Side-chain substitutions in an antibody Fv against a Klebsiella pneumoniae oxidoreductase

A loop isoleucine, flanked by glycine and proline and contacted by both antibody chains, marks the binding site on the target, a pyridine nucleotide-disulfide oxidoreductase from Klebsiella pneumoniae. All structures and effects on binding described here are computational predictions, not measurements.

Target sequence: MVRSIRCNIQILGIPQAGSRTIVRDEPQGAIYFSLNADGRLTQLVAFNNARIVKLAKRWMAAGRDLSNVPLADPTFSLMSLR

Starting Fv: VH: QVQLQQSGAEVKKPGESLKISCKGSGYSFTDSYIGWVRQMPGKGLEWMGIIYPSNSDTRYSPSFQGQVTISADKSISTAYMQWSSLKASDTAMYYCARIPPGAFDIDDDGDGKEPVIWGQGTMVTVSS VL: DIQMTQSPSTLSASVGDRVTITCRASQSILRTLAWYQQKPGKAPKLLIYQASNLQSGVPSRFSGSESGTEFTLTISSLQPDDFATYYCQQLFSSPLTFGQGTKLEIK

Predicted complex (target, then binder):
Amino acid sequence: MVRSIRCNIQILGIPQAGSRTIVRDEPQGAIYFSLNADGRLTQLVAFNNARIVKLAKRWMAAGRDLSNVPLADPTFSLMSLR
Amino acid sequence: QVQLQQSGAEVKKPGESLKISCKGSGYSFTDSYIGWVRQMPGKGLEWMGIIYPSNSDTRYSPSFQGQVTISADKSISTAYMQWSSLKASDTAMYYCARIPPGAFDIDDDGDGKEPVIWGQGTMVTVSS
Amino acid sequence: DIQMTQSPSTLSASVGDRVTITCRASQSILRTLAWYQQKPGKAPKLLIYQASNLQSGVPSRFSGSESGTEFTLTISSLQPDDFATYYCQQLFSSPLTFGQGTKLEIK
């Protein structure tokens, strides 16, 4: 298999179509979060940002409520969440 | 080797209930979705719904919402589809498929990507 | 819901021909597009994942490409084993819709 030479895009999860999406712009690339009505992560799309994907997988599997997390604010450290 | 083994063919009468199964092996069952696909005789592939066994997150195509129940028992790595009351129009081949959550591959089998893997199918025939 | 419009519905071709099959998504799906081959009585077989990546064990005459929301499966030199039905599927958001299918028949 030949590895793609395009921008690294990591997609975690599959949301329902039409879900609310929050965009976080970071210097290396954007991160898109899709939340359901309960504020739980159903998809993350990360452009050149692999380090968040493992953390987001834990959030998704646990059903963590992210409603009050300022996901769009790039000055808020996502790594500060556990 | 990643495999999905589906339960055997079913011949039923209208009004009967049915539960078919899809057992996964060779991978971490809770780290991937299981999707269900209907194929009516001579017709194309139709998406029915999906479950994420780790947290039981379950979504249905609008055409199938309320018509079937998708569930999973992660202790035995098995997903299910159930009908409470079958109709003749439910006659079809039913596939399960393992769908990775994305480019993220925790298991790292050396290829860096996990493919969509299909079960062999369960033929369900509903007739008087 | 994301609509996948696949064309043509039926394609007649001869061994050695170059063939193309197209799917158009009704919105962006970020390369989350799979191509499948299905033969009668068999489960679908994955050919291409993420729009352009060839699945292990699939012959190199198969290739996938994309431009915006338009995705193309190409078979560079058709072989007898390639007569089958082909489907695209978007894997971006539920429902994970399929194209209508393209039946590739011997001319």

Numbering is sequential along each chain. Antibody residues are marked heavy or light, and all others belong to the target. The isoleucine is I14, which follows the I9–L12 strand. Heavy Y33 and light L96 pack against it, while heavy Y33 and R59 hydrogen-bond to its backbone. Each candidate is built on and compared with the incumbent, the best design so far.

(1) With heavy Y52→G and light P95→L in place, the Fv is predicted to bind much more loosely. Heavy Y52, in CDR-H2, packs on the helix residue M60, whereas light P95, in CDR-L3, has no steady contact. No reliable pose emerges for the candidate. Removing the ring may cost packing and removing the proline may loosen its loop, but these effects cannot be separated. The starting design remains the incumbent.

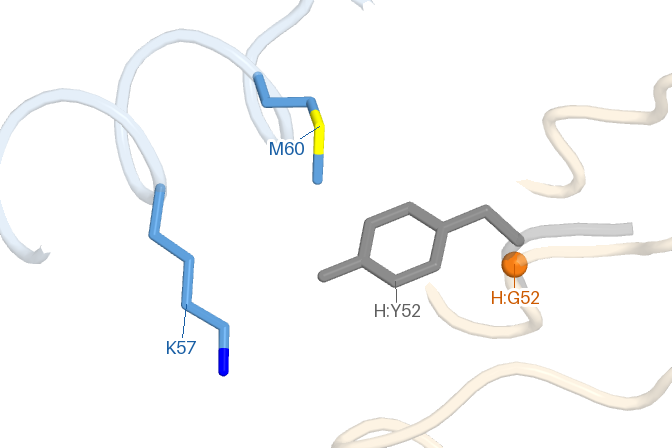
Heavy Y52→G overlaid on the earlier pose near target K57 and M60, with the old side chain gray, the new one orange and target residues blue. These views use one predicted model apiece and draw its polar contacts as dashes; the description keeps to bonds found in a majority of the models.

(2) Compared with the incumbent, the Fv carrying heavy P101→F shows a predicted gain in affinity. In CDR-H3, the proline packs on L12 and forms a backbone hydrogen bond with G13. Phenylalanine keeps both and also packs on G13, K57 and M60. Its larger nonpolar surface, spanning strand and helix, probably outweighs the contacts lost between heavy Y52 and M60 and between light L30 and F47. The substitution is carried forward.

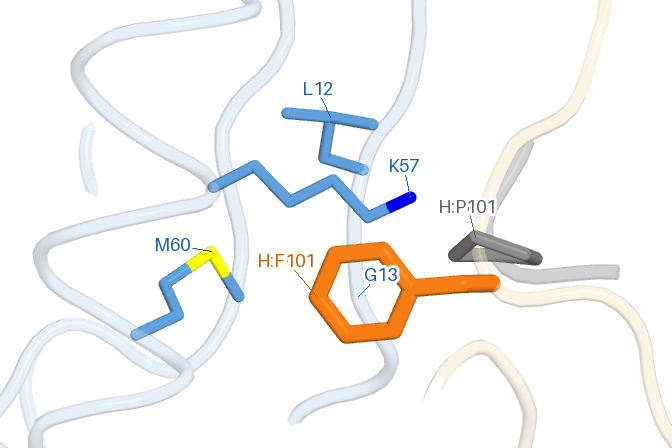
Heavy P101→F with target L12, G13, K57 and M60.

(3) Carrying heavy R59→L and light S94→M, the modelled complex appears far less stable. In the incumbent, heavy R59 of CDR-H2 bonds to the I14 backbone and packs on P15 and Q16, while light S94 of CDR-L3 pairs its backbone with P15 and A17. Both substitutions thus alter residues holding the same target loop. The candidate cannot be placed with confidence, leaving the cause open, and is discarded.

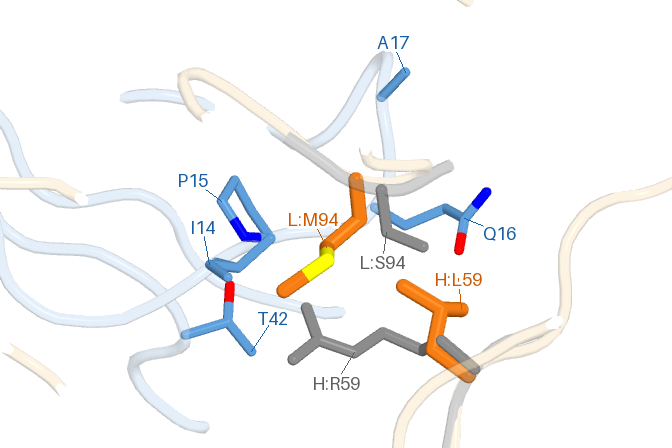
Heavy R59→L and light S94→M overlaid on the earlier pose beside target I14–A17 and T42.

(4) Once heavy D57→E and heavy D105→G are introduced, the Fv is expected to bind more loosely. Heavy position 57 goes from no steady contact to grazing N36, and heavy position 105 trades a marginal contact with Q10 for one with I9. These small differences do not explain the loss, although glycine may make CDR-H3 more flexible. Both aspartates stay.

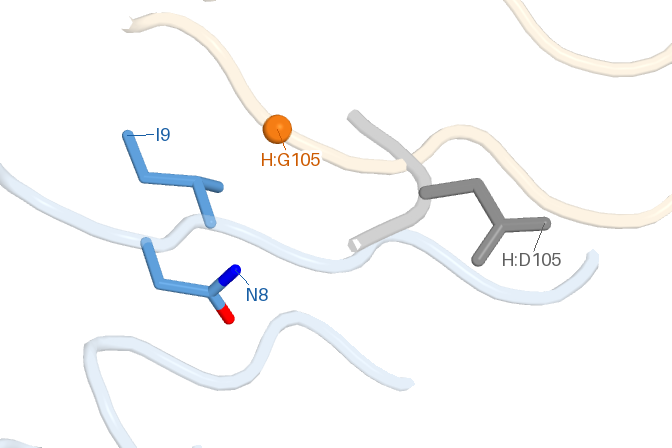
Heavy D105→G near target N8 and I9, with the old binder overlaid on the new pose.

(5) Relative to the incumbent, heavy S54→Y brings a large predicted loss of affinity. The serine, in CDR-H2, packs on A61, and the tyrosine variant has no dependable pose. Since this is the only substitution, a reasonable inference is that the large ring does not fit where serine does. Serine is retained.

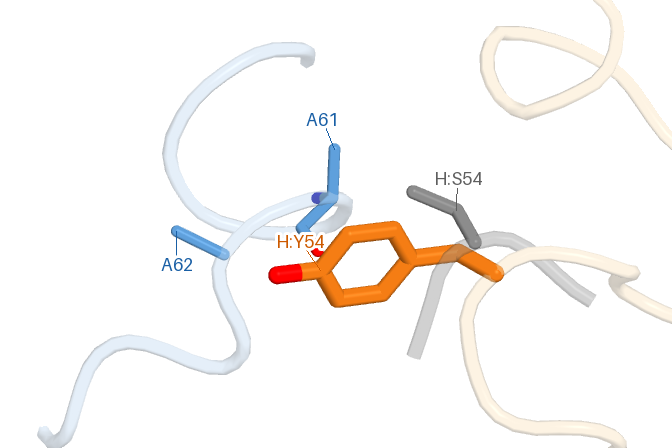
Heavy S54→Y near target A61 and A62.

(6) With heavy I50→E and light S93→R, the computed complex appears less stable. Heavy I50 lightly touches I14, and glutamate makes no steady contact. Light R93 packs on P15 as the serine does, but neighbouring light S94 loses its backbone bond to A17. A charge near the nonpolar I14 or a disturbed CDR-L3 could account for the result. The incumbent stands.

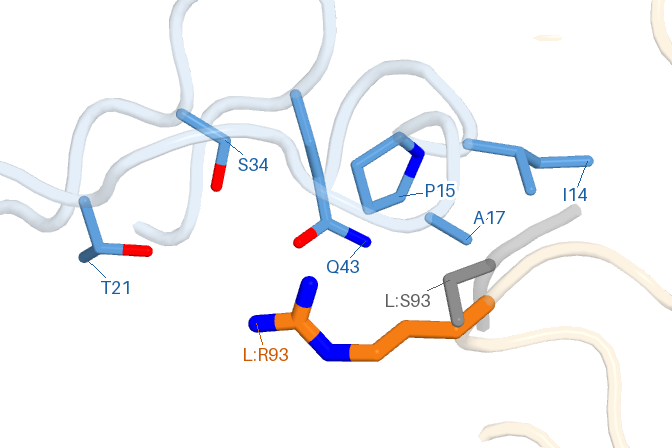
Light S93→R with surrounding target residues including I14, P15, A17 and Q43.

(7) After heavy G102→D and heavy F104→G, the Fv is predicted to bind more tightly. Heavy G102 only brushes I11 and L12, whereas aspartate packs on L12 and K57 and forms a salt bridge with that lysine. Heavy position 104 gives up its packing on I9 and I11 for glancing contact with the strand. The charge pair is a plausible source of the gain, but glycine may also help CDR-H3 settle. Both substitutions enter the incumbent.

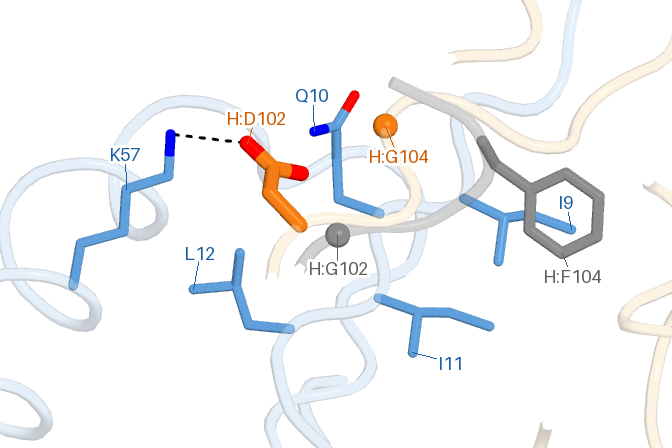
Heavy G102→D and F104→G with target I9–L12 and K57.

(8) Against the incumbent, the Fv bearing heavy I50→Y and light L96→K shows a steep drop in predicted affinity. Both original residues face I14, the heavy isoleucine marginally and the light leucine through packing. The candidate yields no trustworthy pose. Crowding by tyrosine and burial of the lysine charge are both possible causes. Neither substitution is kept.

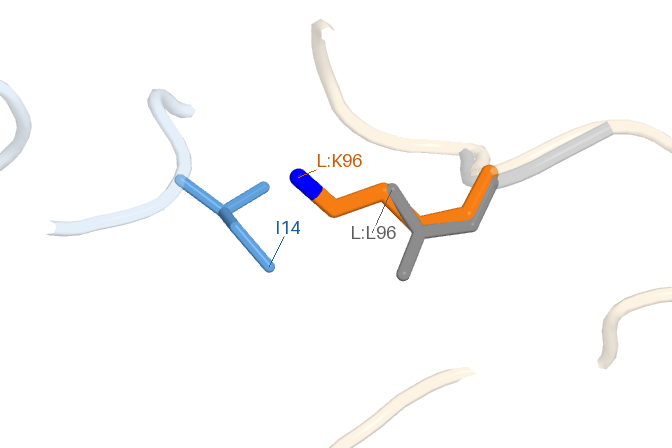
Light L96→K overlaid on the earlier pose beside target I14.

(9) Carrying heavy R59→Y and heavy D102→E, the modelled complex appears more stable. Tyrosine keeps the packing on P15 and Q16 but lacks the arginine's hydrogen bonds to the I14 and P15 backbone. Glutamate preserves the packing on L12 and K57 and the salt bridge. Elsewhere, heavy D57 gains a salt bridge with R40, heavy A103 packs on I11, and heavy D105 pairs its backbone with I9. The benefit may lie in these indirect changes and cannot be assigned to either substitution. The candidate becomes the incumbent.

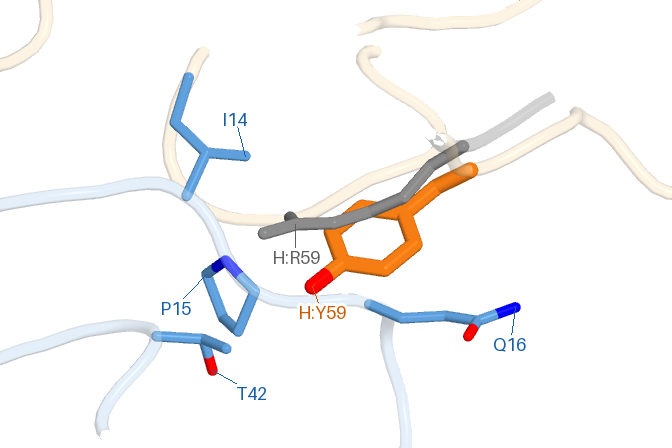
Heavy R59→Y with target I14, P15, Q16 and T42.

(10) With heavy N55→D and heavy E102→I in place, the Fv is expected to bind far more loosely. Heavy position 55 grazes R40 in either form. Isoleucine still packs on L12 and K57 but cannot form the salt bridge, and the heavy D57–R40 bridge and heavy A103–I11 packing also disappear. New contacts, including a salt bridge from heavy D109 to target K54, do not compensate. This suggests that an acid is valuable opposite K57, though the effect is not isolated. The pair is dropped.

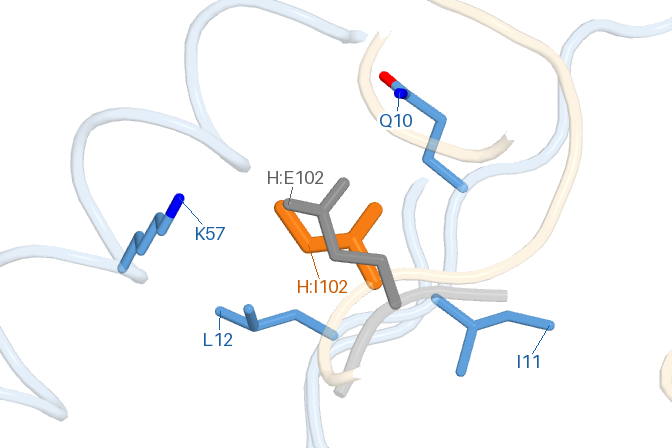
Heavy E102→I with target Q10, I11, L12 and K57.

(11) In comparison with the incumbent, heavy D57→V with light T32→R gives a large computed loss of affinity. Valine forfeits the salt bridge with R40 and finds no steady contact. Light R32, in CDR-L1, packs on I11, which threonine only skims, and heavy D105 gains a hydrogen bond to N8. However, light F92 loses its packing on V45. The missing charge pair and a bulky cation beside a nonpolar patch may both contribute. The incumbent is unchanged.

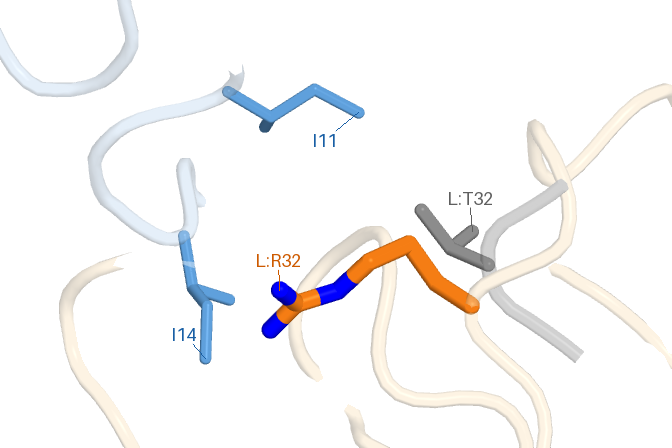
Light T32→R with target I11 and I14.

(12) Bearing light L30→E and light S94→V, the predicted complex appears much less stable. In the incumbent, light L30 packs on I11 and V45, a nonpolar surface poorly suited to a carboxylate. A branched valine could also strain the backbone pairing of light position 94 with P15 and A17. Without a credible pose, neither explanation can be checked. Both substitutions are set aside.

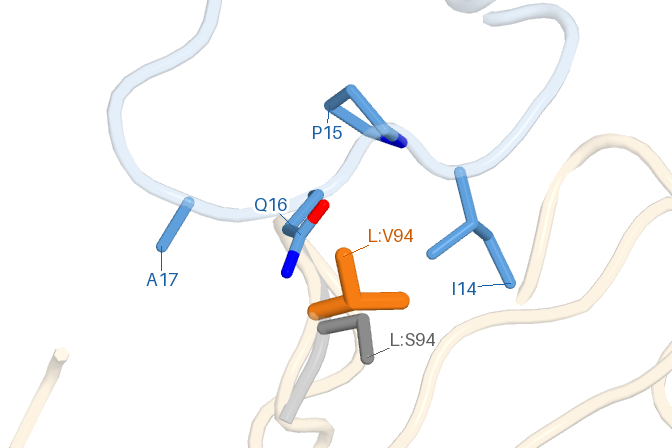
Light S94→V overlaid on the earlier pose beside target I14–A17.

(13) Once heavy A103→Y and light L30→D are made, the Fv is predicted to bind more loosely. Tyrosine preserves the alanine's backbone bond and packing with I11, while aspartate loses the leucine's hold on I11 and V45. Light F92 disengages from Q43 and heavy Y59 from P15, despite new CDR-H2 contacts with N36, M60 and A61. As in candidate 12, an acid at light position 30 is a plausible liability. The incumbent stays.

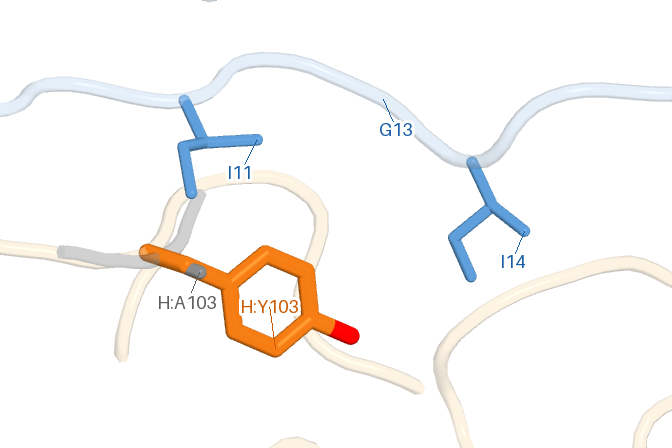
Heavy A103→Y with target I11, G13 and I14.

(14) Compared with the incumbent, the Fv carrying heavy F101→E shows a predicted loss of affinity. Glutamate keeps the L12 contact and the backbone bond to G13, but loses the ring's packing on G13 and M60. Heavy Y52 returns to M60 and heavy I99 packs on I14, without making up the difference. Together with candidate 2, this suggests that the position favors a broad nonpolar side chain. Phenylalanine remains.

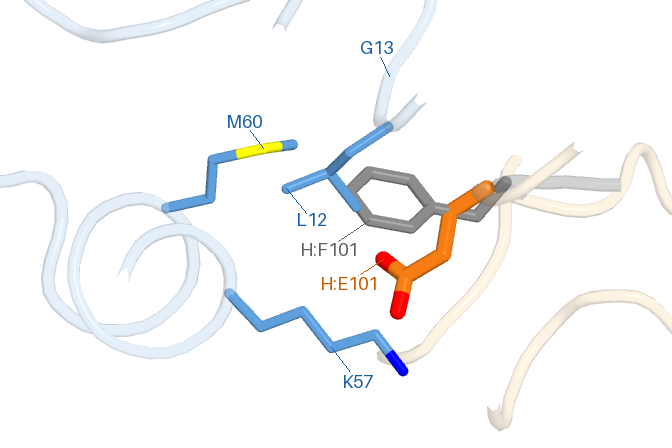
Heavy F101→E with target L12, G13, K57 and M60.

(15) With heavy D57→Y and light F92→Q, the computed complex appears far less stable. The substitutions remove the acid paired with R40 and the CDR-L3 ring that packs on Q43 and V45. The resulting pose is too uncertain to show which matters more, and the candidate is not retained.

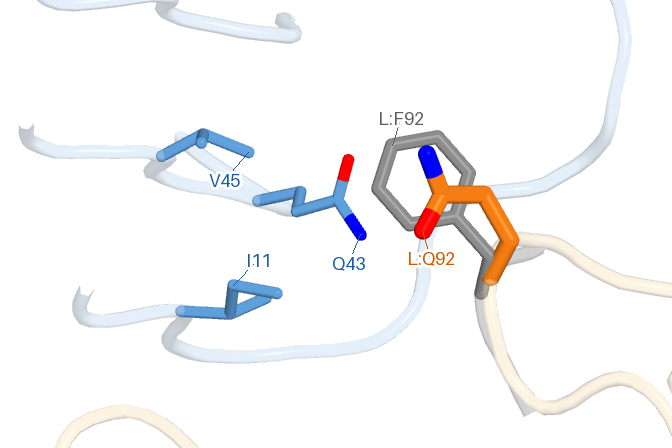
Light F92→Q overlaid on the earlier pose near target I11, Q43 and V45.

(16) After heavy D107→N and light S94→Y, the Fv is expected to bind much more loosely. Asparagine bonds to the C7 backbone, where aspartate has no steady contact. Tyrosine keeps the backbone pairing with P15 and A17, packs on I14, P15 and Q16, and bonds to the I14 backbone. Yet the pose shifts: heavy I106 replaces heavy D105 against I9, heavy Y59 leaves P15, and light F92 stops packing on Q43. The added local contacts may come at the expense of overall fit. The incumbent holds.

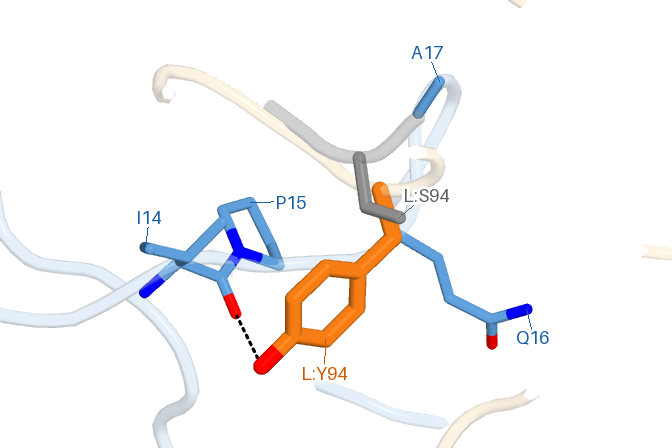
Light S94→Y with target I14–A17.

(17) Relative to the incumbent, the Fv with heavy Y59→H and heavy G104→P shows lower predicted affinity. Histidine packs on and hydrogen-bonds to Q16 but loses P15. Proline lacks the glycine's faint contact with I9, while heavy A103 stops packing on I11 and heavy D105 loses its N8 packing and backbone pairing with I9. Heavy I99 gains contact with I14. The smaller ring, or a proline restricting how CDR-H3 follows the strand, could explain the loss. Neither is carried forward.

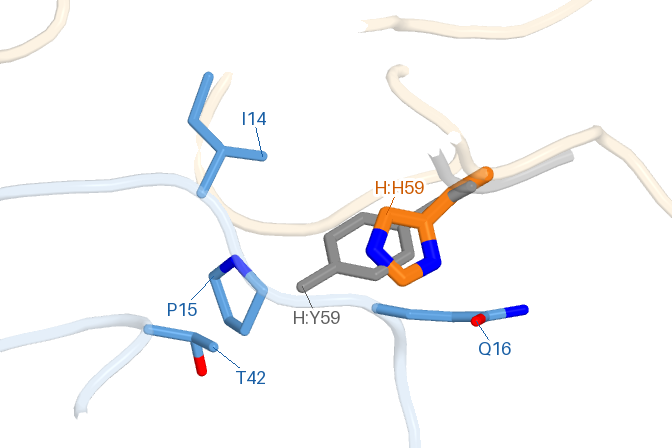
Heavy Y59→H with target I14, P15, Q16 and T42.

Candidate 9 is the best design overall, with a confidently modelled interface and much stronger predicted binding than the start. It carries heavy R59→Y, P101→F, G102→E and F104→G, with the light chain unchanged.

Final Fv: VH: QVQLQQSGAEVKKPGESLKISCKGSGYSFTDSYIGWVRQMPGKGLEWMGIIYPSNSDTYYSPSFQGQVTISADKSISTAYMQWSSLKASDTAMYYCARIPFEAGDIDDDGDGKEPVIWGQGTMVTVSS VL: DIQMTQSPSTLSASVGDRVTITCRASQSILRTLAWYQQKPGKAPKLLIYQASNLQSGVPSRFSGSESGTEFTLTISSLQPDDFATYYCQQLFSSPLTFGQGTKLEIK

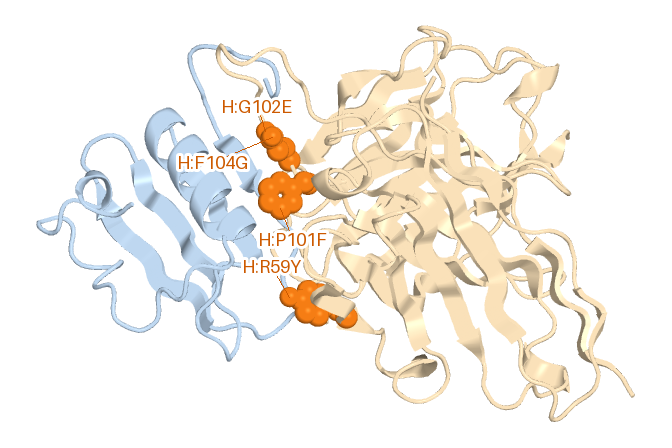
The final complex, with the target pale blue, the Fv pale orange and side chains that differ from the start as orange spheres.

The predictions favor a CDR-H3 that follows the target backbone, with heavy F101, A103 and D105 bonding to G13, I11 and I9. The clearest preference is an aromatic ring at heavy position 101, covering L12 and M60. Evidence from paired substitutions supports acids at heavy 102 and 57, opposite K57 and R40, and a flexible glycine at heavy 104. The target loop is held by heavy Y33 and light L96 on I14, heavy Y59 on P15 and Q16, and the small light S94, whose backbone pairs with P15 and A17. Nonpolar light L30 and F92 suit the patch around I11, Q43 and V45.

The predictions disfavor tyrosine at heavy 54 and glutamate at heavy 101. With less certainty, because these were only tried in pairs, they also argue against charges facing I11, I14 or V45, larger residues at light 94, proline at heavy 104, and removing either salt bridge.